# Substitutions in a minibinder against an IS200/IS605 family transposase

A binder for this site has to cover nonpolar and aromatic side chains spread over strands, helices and loops, while also accommodating the histidines, arginines and backbone groups that lie among them. The target is an IS200/IS605 family transposase from a Planctomycetota bacterium, and the binder is a 63-residue miniprotein with three helices.

Target sequence: MAHTYTRILIHMVFATIERSPLIHAELKPSLHAYMAGTVRNLGPHLYALNGVDDHCHLILDLPPKLALADFANQLKASTTKWVKKEHGADFGWQRGYGAFSMNQESLSRAVRYVETQEEHHKQTTFRDELESFVRLHGMEADPEFIDGEWKRA

Starting binder: SKEEEEALEFGIEMAKELVEKAKKKNPEKARLFAIVLRYYLRKGDDKRFFSVLEELFLFVISN

In silico complex, binder last:
Amino acid sequence: MAHTYTRILIHMVFATIERSPLIHAELKPSLHAYMAGTVRNLGPHLYALNGVDDHCHLILDLPPKLALADFANQLKASTTKWVKKEHGADFGWQRGYGAFSMNQESLSRAVRYVETQEEHHKQTTFRDELESFVRLHGMEADPEFIDGEWKRA
Amino acid sequence: SKEEEEALEFGIEMAKELVEKAKKKNPEKARLFAIVLRYYLRKGDDKRFFSVLEELFLFVISN
């Protein structure tokens, strides 16, 4: 019987191998459903899961007895096996992941960010090289953007 | 909307954090990300801000 209370809120991000767009629109709903079930079976409480064709975001509460690396490896392995078996497709995740802790105050904002993920990506079709983009827009010499504050419009 | 505002507030917090992590990986590319993110934030182009931020996420977590 557990005698420990914890709140270990994690924002986790991981990508498909080589950022290949493997999570097609036809696959995405069933993959996300399978992932959500797998997350719950592994133990974390899932607040949000969303993503696009080449990566996923999760917001979760990690139990104290589950090592983060073990969770990530098990989730990736289970979903890879499931996609290959059930959909007959080549599939893989890139090695590694991002994991960012947060406080309780940030939870609702993080969930909102993740839940609107597809809309953000769909409205931006732009994949410019950063250096070329900065030069073309004359940003390189503008001190407002080099060392300026993170100010909104 | 309130939902959009909350997402943007989180995005700004993450942009600051991810730029700092990216500096340890590739300072020149981190500088470029910061410039473009600040530009779109100040223009009020939230959609492009989020798109660049997602690229920064993927850059930071990549090998």

All structures and outcomes here are computed predictions, and none has been tested by experiment. Each mutant carries one substitution in the binder and is compared with the incumbent, the best design so far, from which it is made. A substitution is carried forward only if its mutant ranks higher.

## K47→R

With K47→R in helix 3, the ranking is essentially unchanged. The lysine hydrogen-bonds to target Q123 and rests against it, whereas the arginine only grazes it. That hydrogen bond appears to contribute little.

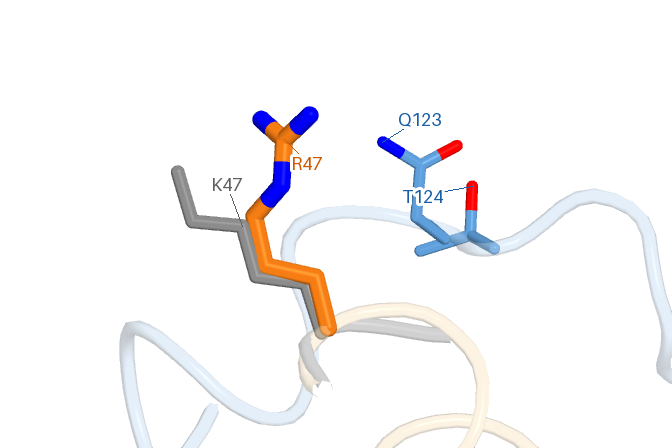
K47→R beside target Q123 and T124, with the old side chain in gray, the new one in orange and target residues in blue. In every panel, a dashed line is a polar contact in that particular model; the text goes by what most predictions agree on, which may be fewer bonds.

## I61→N

I61→N, near the end of helix 3, is predicted to destabilize the complex severely. The isoleucine sits against target V13, F14, Y97 and G98, and the asparagine mutant cannot be placed on the target with confidence. A polar amide is probably a poor match for this largely nonpolar patch.

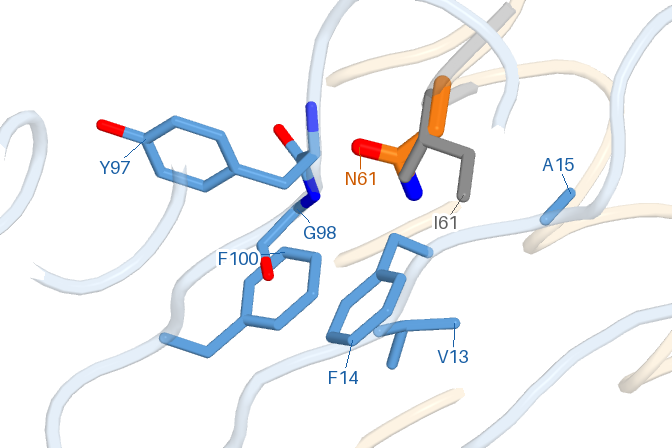
I61→N laid onto the earlier design's pose, with target V13, F14, Y97 and G98.

## R31→Q

R31→Q in helix 2 leaves predicted affinity about where it was. The arginine only brushes target E140 and I146, and the glutamine keeps a marginal contact with I146. The positive charge seems dispensable at this edge of the interface.

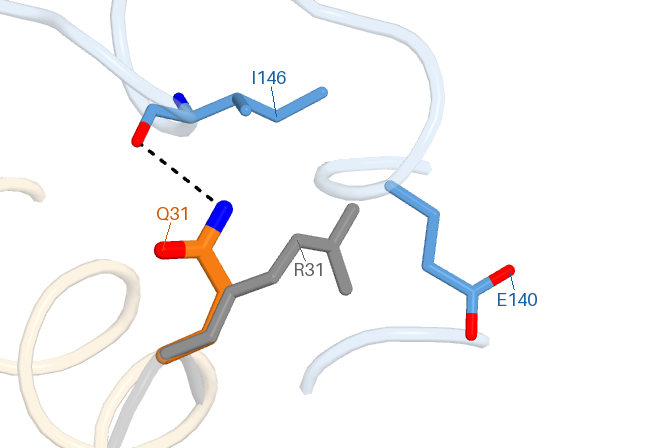
R31→Q near target E140 and I146.

## F10→G

The helix 1 mutant F10→G ranks far lower than the incumbent. The phenylalanine ring lies among target H11, R109, A110 and Y113, and without it no reliable binding pose emerges. Glycine removes that packing and also tends to loosen helices, so both effects may contribute.

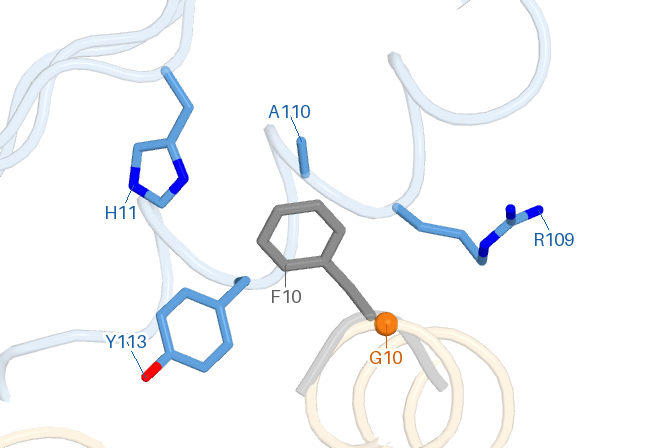
F10→G superimposed on the earlier pose, among target H11, R109, A110 and Y113.

## R48→A

R48→A in helix 3 makes no clear difference to the ranking. Neither side chain holds a persistent contact with the target in this comparison. Elsewhere, binder R38 comes to rest against target D147, with no evident benefit.

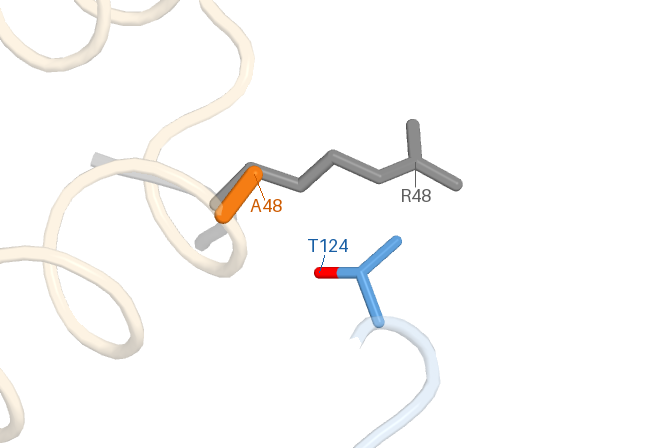
R48→A with target T124.

## L41→A

Predicted affinity decreases with L41→A in helix 2. The leucine lies along target W150, K151 and R152, and its backbone hydrogen-bonds to that of target A153. Alanine scarcely reaches W150 and R152. Target R152 also loses its salt bridge with binder E5 and its packing with binder I12, which suggests that the leucine helps hold the target's C-terminal segment in place.

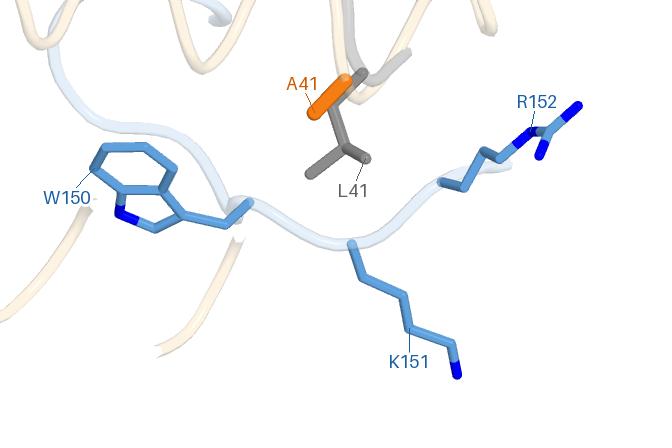
L41→A alongside target W150, K151 and R152.

## Y40→L

Y40→L, also in helix 2, ranks about level with the incumbent. The tyrosine leans on target F133, which the leucine hardly meets, and binder E54 loses its packing with target H121. Neither contact seems essential.

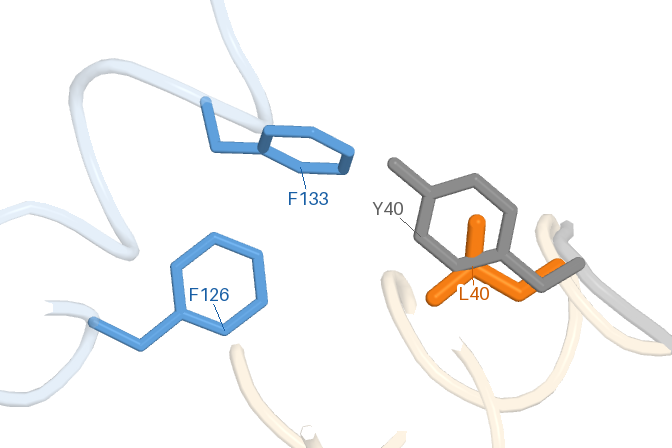
Y40→L near target F126 and F133.

## G11→V

G11→V in helix 1 brings a large decrease in predicted affinity. The glycine makes only a glancing contact with target Y113, yet the valine mutant has no dependable pose. Lost contacts do not explain this. A branched side chain may crowd Y113 or the binder's own helices.

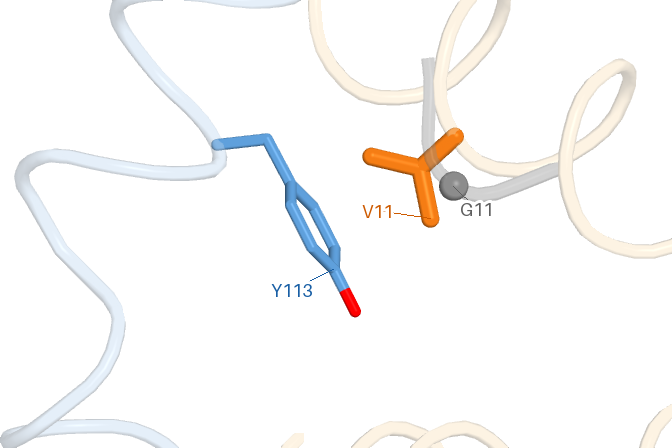
G11→V laid onto the earlier pose, next to target Y113.

## L8→D

L8→D in helix 1 is predicted to destabilize the complex greatly. The leucine just skims target R152, and the placement of the aspartate mutant is uncertain. So faint a contact cannot readily account for the result. The leucine may instead support the binder's fold, in a place where a short, charged side chain is costly.

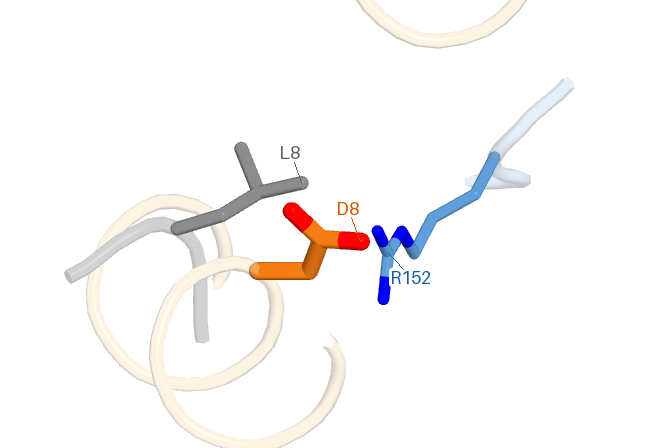
L8→D overlaid on the earlier pose, with target R152.

## I35→N

I35→N in helix 2 ranks higher, and this mutant becomes the incumbent. The isoleucine contacts target V134, M139, F145 and I146, of which the asparagine keeps only F145. Binder R38 gains packing with target E149 but loses its hydrogen bond to the I146 backbone, and binder R42 no longer rests on F145.

These changes are mostly losses and do not explain the improvement. Possibly the target's loop settles more comfortably against asparagine than against the branched isoleucine.

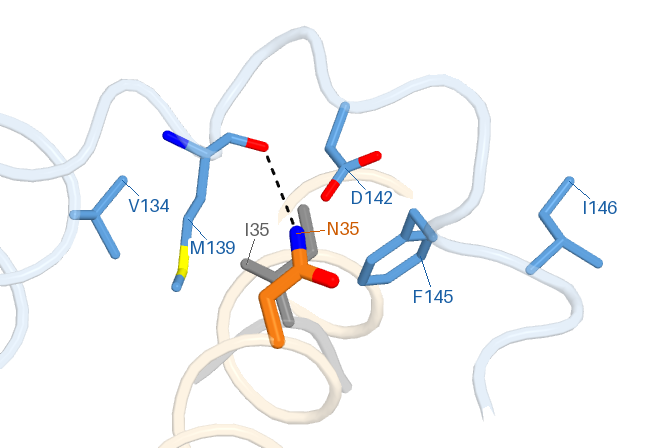
I35→N among target V134, M139, F145 and I146.

## E5→D

Predicted affinity holds roughly steady with E5→D in helix 1. Aspartate forms a salt bridge with target R152 just as glutamate does, so the shorter side chain still reaches its partner.

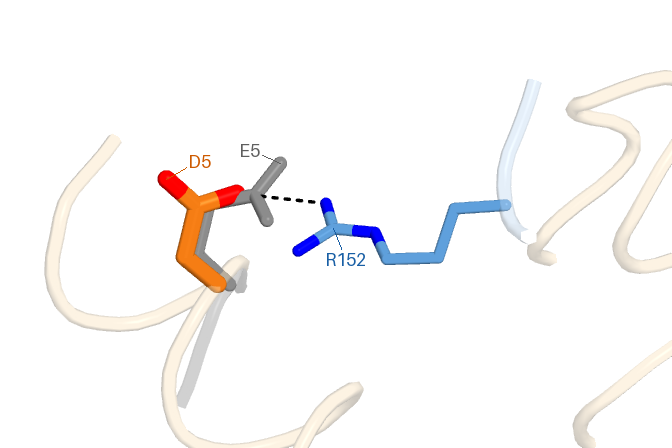
E5→D beside target R152.

## I61→V

The helix 3 mutant I61→V ranks lower. Valine keeps the contacts with target Y97 and G98 and picks up F100, but gives up the strand residues V13 and F14. Taken with the larger drop for asparagine, this suggests that the position needs both nonpolar character and the reach of isoleucine.

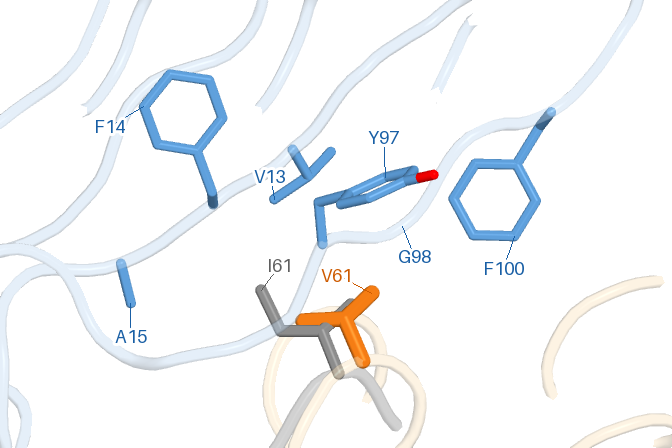
I61→V with target V13, F14, Y97, G98 and F100.

## M14→Y

With M14→Y in helix 1, predicted affinity decreases sharply. The methionine lies against target F100, while the tyrosine mutant yields no trustworthy pose. Aromatic rings can pair well, but a flexible methionine may fit a space here that cannot take a rigid ring with a polar tip.

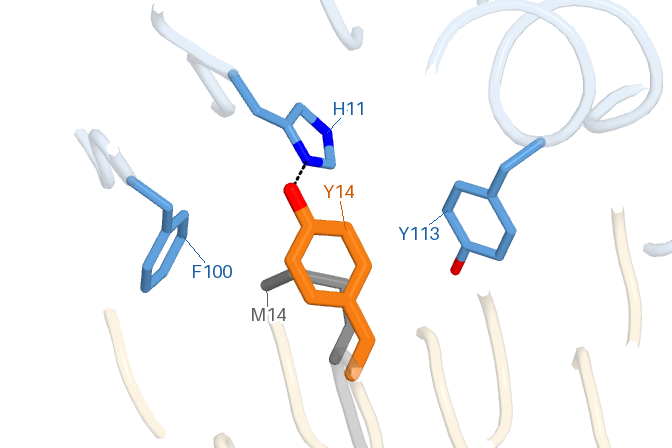
M14→Y superimposed on the earlier pose, near target H11, F100 and Y113.

## E5→Q

E5→Q in helix 1 has little effect on the ranking. The neutral amide gives up the salt bridge to target R152 and is left barely in contact with it. Packing also disappears between binder I12 and R152, and between binder R42 and target K151. Binder D46, however, now forms a salt bridge with R152, which may compensate.

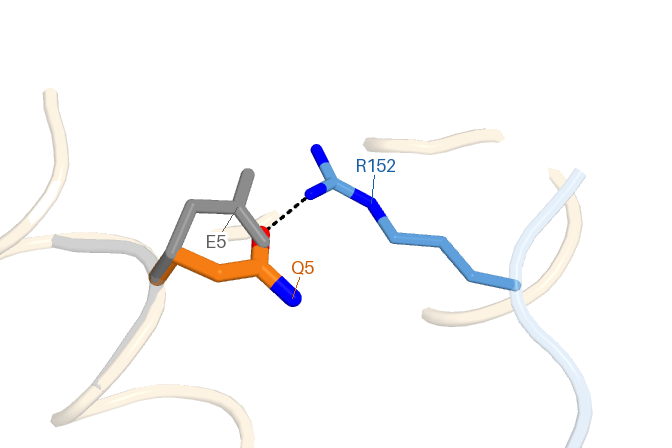
E5→Q next to target R152.

## S62→Y

S62→Y, at the end of helix 3, is predicted to stabilize the complex and joins N35 in the incumbent. The serine hardly reaches target Q94. Tyrosine settles against target A15, Q94 and G96 and hydrogen-bonds to the backbone of A15 and G96. A salt bridge also appears between binder R42 and target D147.

The likely advantage is that the ring covers surface that serine leaves unused, while carrying a hydroxyl far enough to meet the target's main chain.

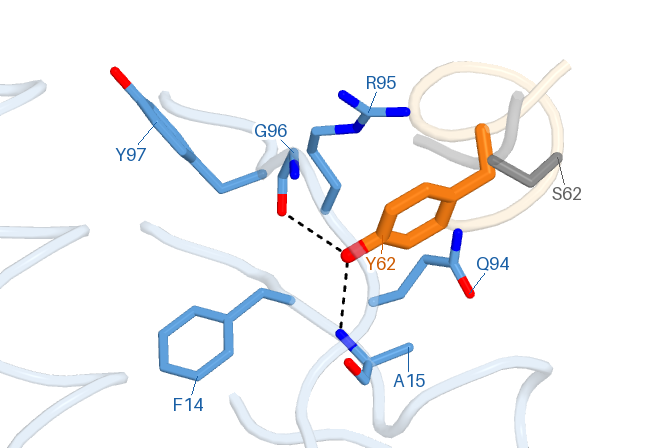
S62→Y among target A15, Q94, R95 and G96.

## V19→N

The helix 1 mutant V19→N ranks much the same as the incumbent. Valine touches target W150, whereas asparagine finds no lasting partner, and the salt bridge from binder R42 to target D147 is lost. Other binder residues, including A15, L37 and L41, also cover W150, which may make the valine expendable.

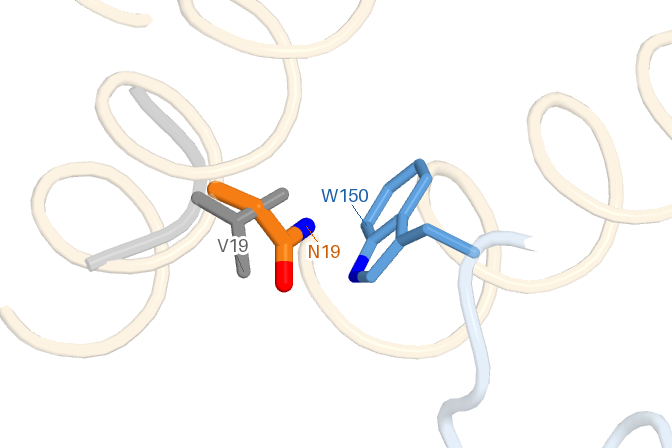
V19→N near target W150.

## F10→Y

Predicted affinity increases with F10→Y in helix 1, and the substitution is kept. Tyrosine preserves the ring's packing with target H11, R109, A110 and Y113 and adds a hydrogen bond to H11. The mutant comes out ahead despite losing the salt bridge between binder R42 and target D147.

Read alongside the glycine mutant, this suggests that the ring provides the basic fit and the hydroxyl refines it by satisfying a neighboring histidine.

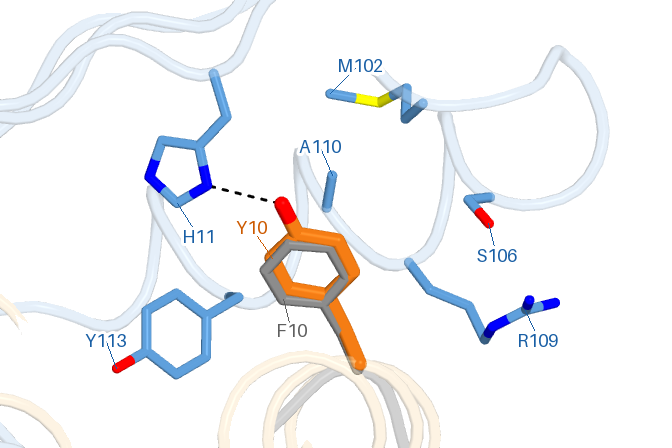
F10→Y with target H11, R109, A110 and Y113.

## The design with I35→N, S62→Y and F10→Y

The best design overall carries these three substitutions. It ranks far higher than the starting binder, and its interface is predicted with confidence.

Final binder: SKEEEEALEYGIEMAKELVEKAKKKNPEKARLFANVLRYYLRKGDDKRFFSVLEELFLFVIYN

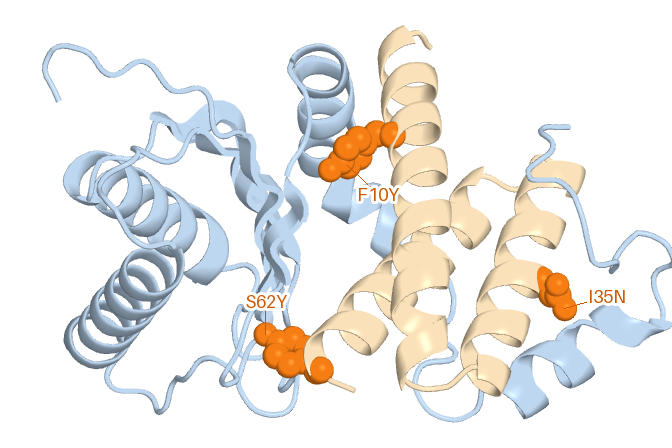
The whole final complex, with the target in pale blue, the binder in pale orange and the side chains that differ from the start as orange spheres.

## What this target wants from a binder

The predictions favor well-fitted nonpolar and aromatic side chains over the target's strands and the surface beside them. Binder position 10 does best with a tyrosine that packs by target Y113 and hydrogen-bonds to H11. Position 61 favors isoleucine over valine or asparagine, and position 62 benefits from a tyrosine that reaches the backbone of target A15 and G96. Position 14 prefers methionine to tyrosine against target F100. In the same region, binder F57 packs broadly and E54 hydrogen-bonds to target H55, H57, Y113 and Q117, although no mutant tests either position.

Along the target's C-terminal segment, the predictions favor leucine over alanine at binder position 41, and asparagine over isoleucine at position 35, the latter for unclear reasons. Binder positions 5, 19, 31, 40, 47 and 48 tolerate the individual substitutions tried but gain nothing clear from them.

The changes to avoid, according to these predictions, are shrinking the binder side chains at 10, 41 and 61, making 61 polar, and placing a bulky ring at 14. Binder L8 and G11 are also best retained: they scarcely contact the target, yet aspartate at 8 and valine at 11 each cause a large decrease in predicted affinity.